Designing an antibody against an Amphi-Trp domain protein

One glutamate, on a strand crowded with acidic side chains, meets all three heavy-chain binding loops of our starting antibody Fv. It belongs to the target, an Amphi-Trp domain-containing protein from Pseudomonadota, of which this sequence may be a single domain.

Target: MKSNTRFRHESLQDQKSIVSLLESISSGLAKGKISLEDEKGELIMSPQGLLRFKVSANKDDGQNKLNIRISWQDDPNLSEERNLKISD

Starting antibody: VH: QVQLVQSGAEVKETGESLNISCKVSGNDFDNRILSWVRQMPGNGLEWMGRIFPILSSINYRPSFQGHVTISADKSTSTAYLQWRSLKASDTAMYYCARTVPIDDKKRGVTGRKMIWGQGTMVTVSS VL: EIVMTQSPLTLPVTPGAPASISCRSSQSVVNENGNNRLDWYLQKPGQSPQLLIYLASYRFSGVPDRFSGSGSGTDFTLKISRVEAEDVGVYYCMQQLETPDFGQGTRLEIK

Every structure here is predicted, and every effect comes from a computed assessment of the interface rather than a measurement. H: and L: mark the antibody's heavy and light chains, numbered sequentially along each, and residues without a prefix are the target's.

That glutamate is Glu37. Its strand leads through Asp38 into a turn at Glu39 and Lys40, and the chain returns through Glu42 to Ile44. Nearby lie a helix bearing Ser20, Leu21 and Ser24, and a loop near the N-terminus. Each round is compared with the baseline, the best design so far.

Problem: H:Ile54 rests against Ser20 and Leu21. H:Arg112 forms salt bridges with Glu37 and Glu42 and hydrogen-bonds to the backbone of Asp38 and Gly41, while L:Arg37 also pairs with Glu42. Does H:p.Ile54Gly/H:p.Arg112Ser/L:p.Arg37Lys bring about stronger predicted binding?

Solution: No, predicted binding weakens, and the baseline stays. The variant has no reliable pose. Losing both a hydrophobic side chain and a positive charge could be costly, but the three effects cannot be separated.

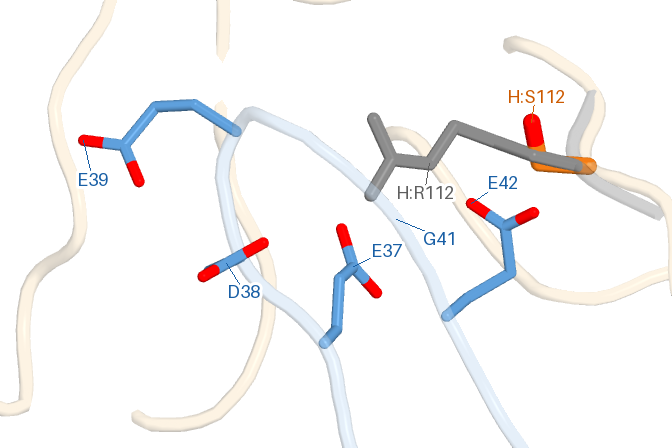
H:p.Arg112Ser is overlaid on the baseline pose near Glu37 and Glu42, with the old side chain gray, the new one orange and target residues blue. Throughout, dashed lines are the polar contacts of just the one model drawn; the discussion ignores those that don't recur across predictions.

Problem: H:Asn31 hydrogen-bonds to Ser24, H:Arg50 forms a salt bridge with Glu39, and H:Pro101 leans on Ile44. Could you tell me whether H:p.Asn31Gln/H:p.Arg50Asn/H:p.Pro101Leu improves affinity in the model?

Solution: Yes, predicted affinity improves greatly, and all three substitutions enter the baseline. H:Gln31 keeps the Ser24 bond and adds packing there, H:Asn50 and H:Asn59 hydrogen-bond to Glu39, and H:Leu101 spreads across Ser35, Glu42 and Ile44. Some contacts go, including the salt bridge from L:Glu32 to Arg8. Broader packing may outweigh the lost charge pairs, though no single substitution can claim the gain.

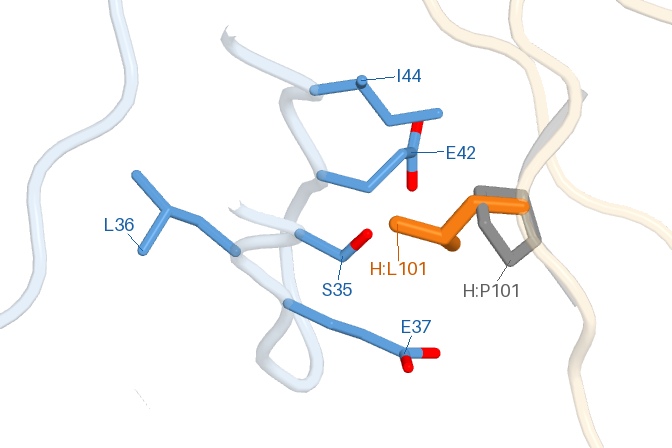
H:p.Pro101Leu is shown with Ser35, Glu42 and Ile44.

Problem: H:Arg32 pairs with Glu37, H:Phe52 lies against Glu37 and Asp38, and L:Asn33 hydrogen-bonds to the Arg6 backbone. Is H:p.Arg32Leu/H:p.Phe52Lys/L:p.Asn33Leu a predicted upgrade?

Solution: No, it is a large predicted downgrade and is dropped. The model cannot place the antibody with confidence. Leucine side chains can make neither of those polar links, which may matter, but the lysine could contribute too.

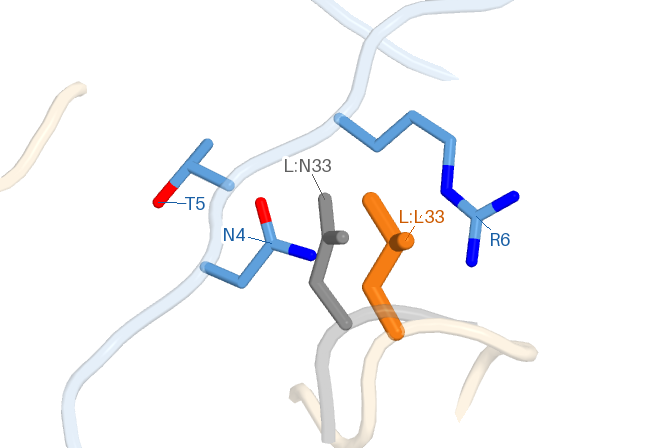
L:p.Asn33Leu is overlaid on the baseline pose beside Asn4, Thr5 and Arg6.

Problem: H:Arg112 links Glu37, Glu42 and the backbone between them. Does H:p.Arg112His alone strengthen modelled binding?

Solution: No, modelled binding weakens sharply, with no dependable pose, so arginine stays. Histidine is shorter and mostly neutral. It probably cannot replace a long, charged side chain that donates hydrogen bonds in several directions.

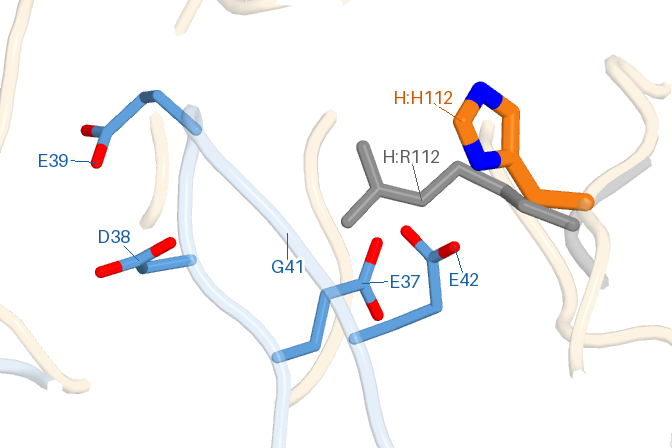
H:p.Arg112His is shown with the stretch from Glu37 to Glu42.

Problem: H:Arg32 and H:Arg112 both pair with Glu37, and H:Ser57 grazes Glu39. Would H:p.Arg32Tyr/H:p.Ser57Leu/H:p.Arg112Lys improve predicted affinity?

Solution: No, predicted affinity drops steeply, leaving the baseline in place. Again the pose is uncertain. Lysine keeps the charge but lacks arginine's broad, flat hydrogen-bonding group. That may matter, although the other two substitutions prevent a clean test.

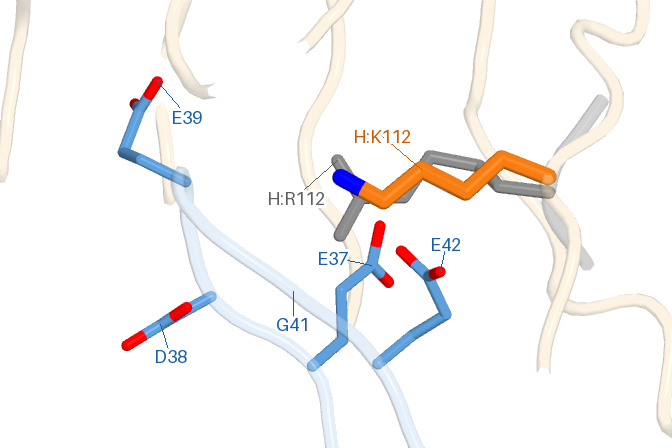
H:p.Arg112Lys is overlaid on the baseline pose near Glu37, Asp38 and Glu42.

Problem: Along the helix, H:Gln31 bonds to Ser24 and H:Ile54 touches Ser20 and Leu21. On the strand, L:Arg37 pairs with Glu42. Is H:p.Gln31Lys/H:p.Ile54Tyr/L:p.Arg37Phe an upgrade in the model?

Solution: No, it is a major predicted downgrade and is set aside. No convincing pose emerges. Tyrosine may fit the helix poorly and phenylalanine cannot form a salt bridge, but the cause is unresolved.

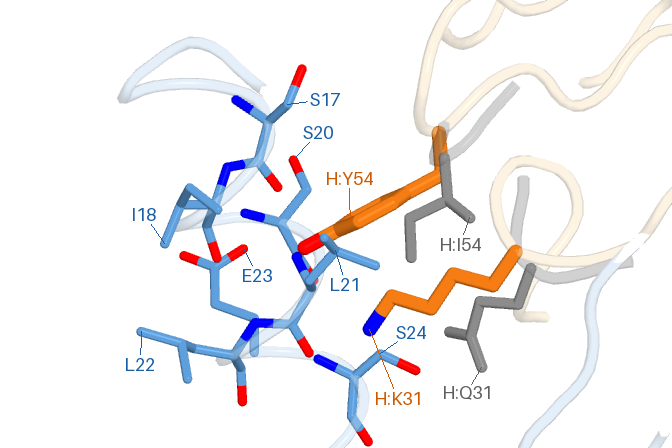
H:p.Ile54Tyr and H:p.Gln31Lys are overlaid on the baseline pose near Ser20, Leu21 and Ser24.

Problem: H:Gln31 both packs against Ser24 and hydrogen-bonds to it. Does H:p.Gln31Pro bring about stronger computed binding?

Solution: No, computed binding weakens, and glutamine stays. Proline leaves Ser24 and only brushes Glu37, while a hydrogen bond to Glu39 passes from H:Asn50 to H:Ser57. Losing the polar link to the helix is a likely cost.

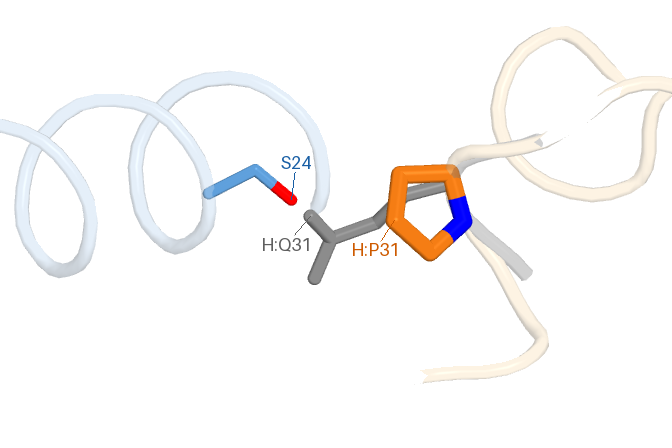
H:p.Gln31Pro is shown with Ser24.

Problem: H:Ile33 sits against Glu37 and Asp38. Can you tell me whether H:p.Ile33Phe improves modelled affinity?

Solution: No, modelled affinity drops, so isoleucine is kept. The ring also reaches Glu39, and L:Glu32 regains Arg8. However, H:Phe52 loses Glu37 and Asp38, and H:Asn50 loses its bond to Glu39. The extra bulk seems to displace its neighbours.

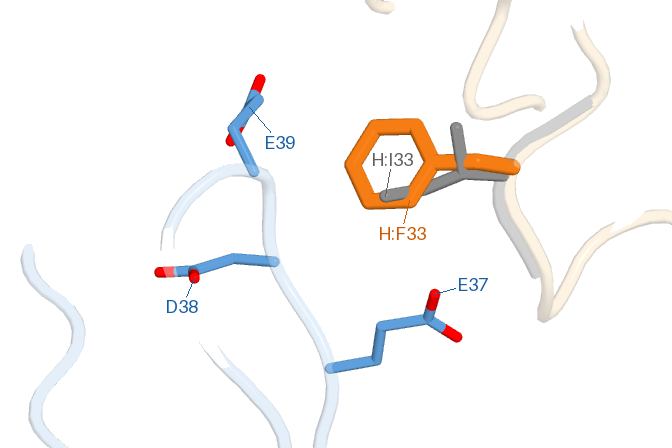
H:p.Ile33Phe is shown with Glu37, Asp38 and Glu39.

Problem: H:Gly111, between H:Thr110 and H:Arg112 in CDR-H3, only skims Glu42. Is H:p.Gly111Ala a predicted upgrade?

Solution: Yes, it is a predicted upgrade and joins the baseline. Alanine skims Glu42 just as lightly, so contacts do not explain the gain. Its more restricted backbone may steady the residues on either side.

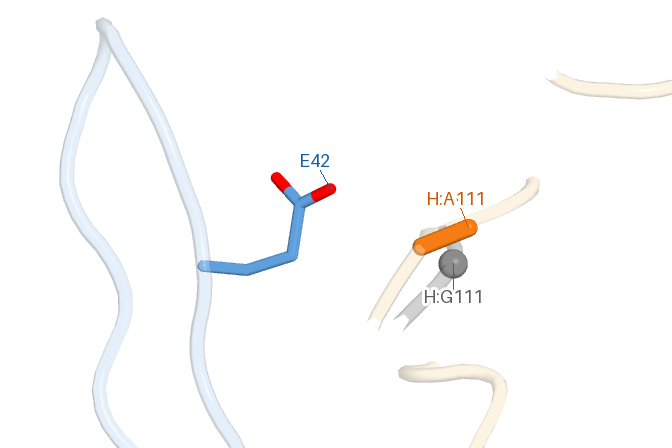
H:p.Gly111Ala is shown with Glu42.

Problem: H:Thr110 lies along Glu42, Leu43 and Ile44 and hydrogen-bonds to the Ile44 backbone. Does H:p.Thr110Val give stronger predicted binding?

Solution: No, predicted binding is much weaker, and threonine stays. Valine keeps the packing but loses the hydrogen bond, and H:Thr99 stops packing against Glu37. Since valine is nearly threonine's shape, with a methyl in place of the hydroxyl, that hydroxyl is probably what matters.

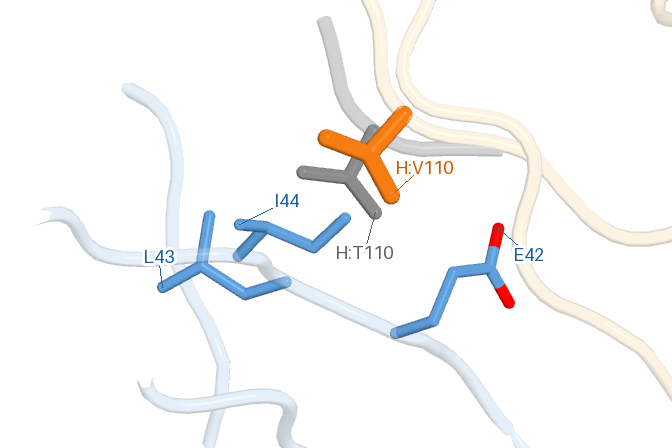
H:p.Thr110Val is shown with Glu42, Leu43 and Ile44.

Problem: L:Thr99, in CDR-L3, has only a glancing contact with Glu39. Might L:p.Thr99Asn improve computed affinity?

Solution: No, computed affinity is about steady, and the baseline is unchanged. Asparagine stays just as peripheral, while H:Ser57 replaces H:Asn50 in bonding to Glu39. This edge of the interface appears to accept either small polar residue.

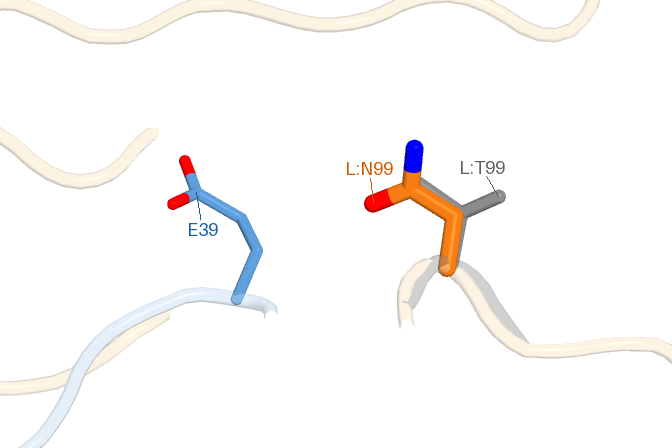
L:p.Thr99Asn is shown with Glu39.

Problem: H:Leu101 covers Ser35, Glu42 and Ile44. Is H:p.Leu101Ala an upgrade in the model?

Solution: No, it is a predicted downgrade, so leucine remains. Alanine reaches only Ile44, and a hydrogen bond from H:Arg32 to Ser35 does not make up the difference. This suggests that the surface rewards a hydrophobic side chain long enough to span both strands.

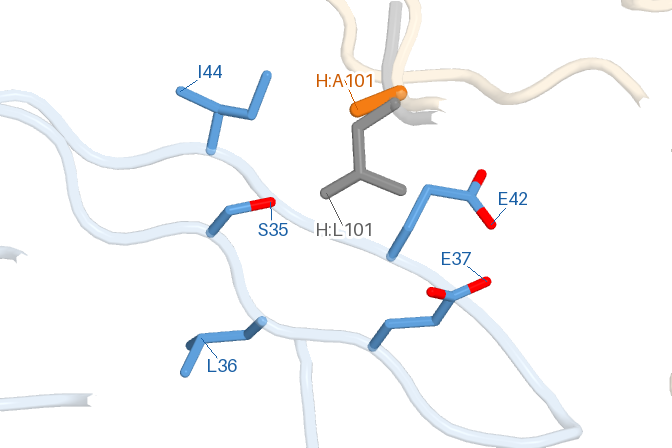
H:p.Leu101Ala is shown with Ser35, Glu42 and Ile44.

Problem: H:Phe52, in CDR-H2, presses on Glu37 and Asp38. Does H:p.Phe52Leu bring about stronger modelled binding?

Solution: Yes, modelled binding strengthens, and leucine is carried forward. It packs against Asp38 alone, and H:Ser57 takes over the Glu39 bond from H:Asn50. That handover also accompanies a loss and a tie in earlier rounds, so it is a poor explanation. A smaller hydrophobic side chain may simply fit this crowded spot more easily.

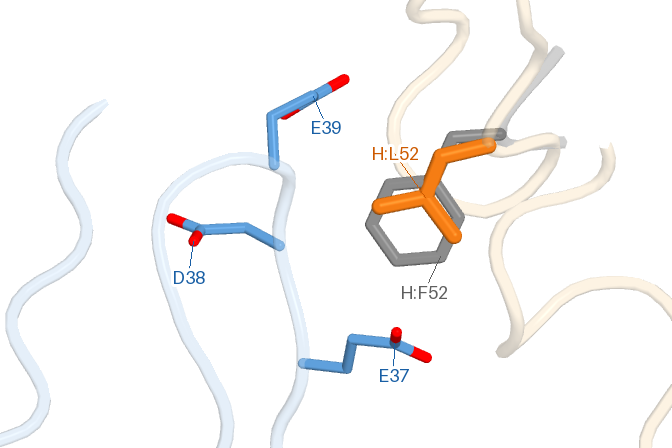
H:p.Phe52Leu is shown with Glu37, Asp38 and Glu39.

Problem: Glu37 receives a salt bridge from H:Arg32 and a hydrogen bond from H:Thr99, while H:Ile54 meets Ser20 and Leu21. Could you say whether H:p.Arg32Ile/H:p.Ile54Leu/H:p.Thr99Ile improves predicted affinity?

Solution: No, predicted affinity falls a long way, and the baseline stands. The model finds no trustworthy pose. Replacing polar partners of Glu37 with hydrocarbon could leave its charge poorly satisfied, though the change facing the helix may also contribute.

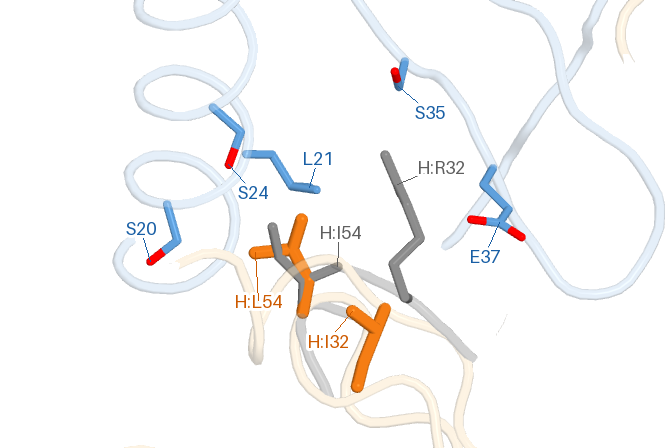
H:p.Ile54Leu and H:p.Arg32Ile are shown with Ser20, Leu21, Ser35 and Glu37.

Problem: H:Leu55 nestles against His9 and Leu21, and its backbone hydrogen-bonds to Gln13. Is H:p.Leu55Ser a predicted upgrade?

Solution: No, it is a large predicted downgrade, and leucine is retained. Serine keeps only a faint contact with Gln13. It is probably too small and polar to fill the space between the target's loop and helix.

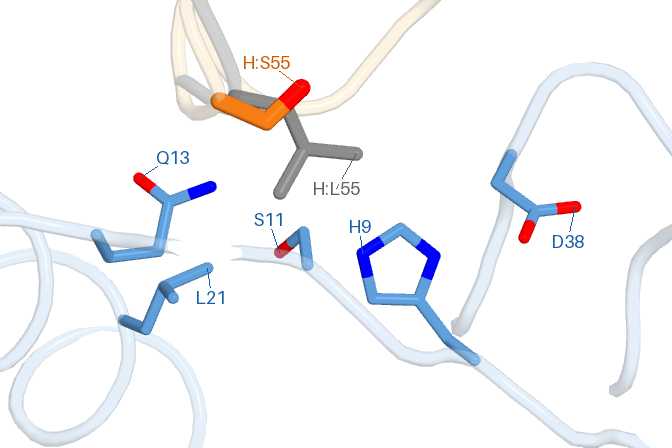
H:p.Leu55Ser is shown with His9, Gln13 and Leu21.

Problem: H:Thr99 packs against Glu37 and hydrogen-bonds to it, H:Arg107 has no lasting target contact, and L:Glu32 brushes Arg6 and Arg8. Does H:p.Thr99Val/H:p.Arg107Leu/L:p.Glu32Asp strengthen computed binding?

Solution: No, computed binding weakens, and none is kept. H:Val99 retains the packing without the hydrogen bond, H:Leu107 grazes Lys2, and L:Asp32 falls out of steady contact. H:Arg112 shifts its backbone bonding from Glu39 to Gly41, and the H:Ile33 backbone bonds to Glu37. The missing hydroxyl is a plausible cause, but it is not tested alone.

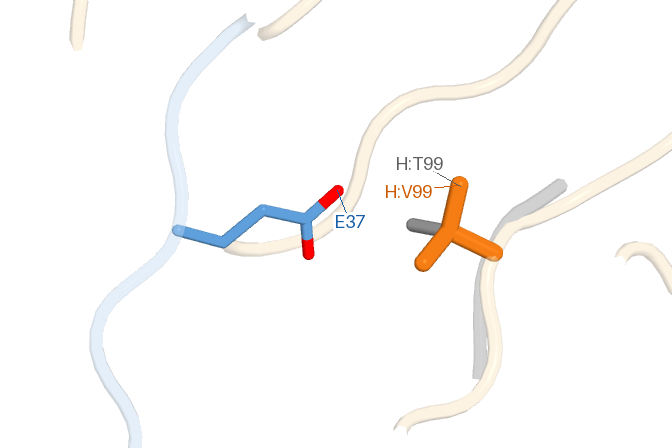
H:p.Thr99Val is shown with Glu37.

Problem: H:Gly108, in CDR-H3, makes no consistent contact with the target. Would H:p.Gly108Arg improve modelled affinity?

Solution: No, modelled affinity holds roughly level, so glycine stays. Arginine finds no steady partner either. Even near an acidic site, a positive charge seems to add little unless it reaches something.

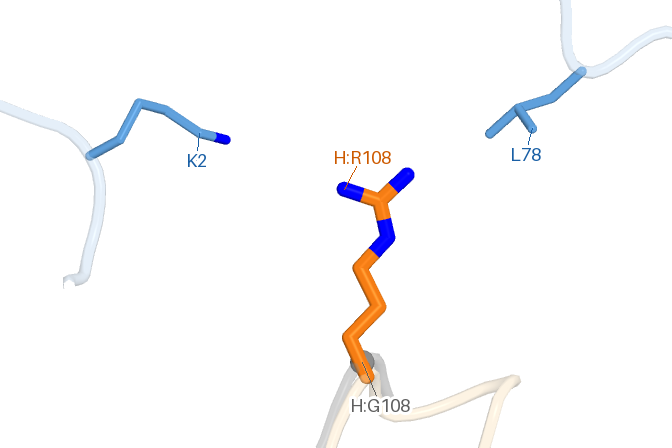
H:p.Gly108Arg is shown with Lys2 and Leu78.

The best design overall carries H:p.Asn31Gln/H:p.Arg50Asn/H:p.Phe52Leu/H:p.Pro101Leu/H:p.Gly111Ala and the original light chain. It is predicted to bind far better than the start, with moderate confidence in the modelled interface.

Final antibody: VH: QVQLVQSGAEVKETGESLNISCKVSGNDFDQRILSWVRQMPGNGLEWMGNILPILSSINYRPSFQGHVTISADKSTSTAYLQWRSLKASDTAMYYCARTVLIDDKKRGVTARKMIWGQGTMVTVSS VL: EIVMTQSPLTLPVTPGAPASISCRSSQSVVNENGNNRLDWYLQKPGQSPQLLIYLASYRFSGVPDRFSGSGSGTDFTLKISRVEAEDVGVYYCMQQLETPDFGQGTRLEIK

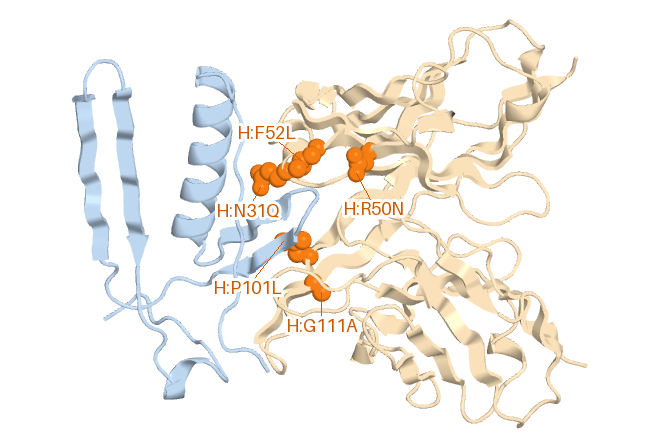
The final complex shows the target in pale blue and the antibody in pale orange, with side chains that differ from the start as orange spheres.

So what does this target want? The predictions favor well-placed polar partners for its acidic strands, above all H:Arg112 between Glu37 and Glu42, and the H:Thr110 hydroxyl at the Ile44 backbone. They also support keeping H:Arg32 and H:Thr99 on Glu37 and L:Arg37 on Glu42, though these are only changed in combination. Glu39 is served by neutral hydrogen bonds from H:Ser57 and H:Asn59, and Ser24 by H:Gln31.

Around that polar core, the predictions favor medium-sized aliphatic side chains: H:Leu55 against His9 and Leu21, H:Leu101 across Ser35 and Ile44, and H:Ile33 and H:Leu52 by Asp38. H:Ile54 on the helix fits the pattern but is never tested alone, and H:Ala111 is preferred to glycine. They argue against aromatic bulk beside Glu37 and Asp38, against shrinking H:Leu55 or H:Leu101, and against trading a hydrogen-bonding group for hydrocarbon, even when the shape is the same.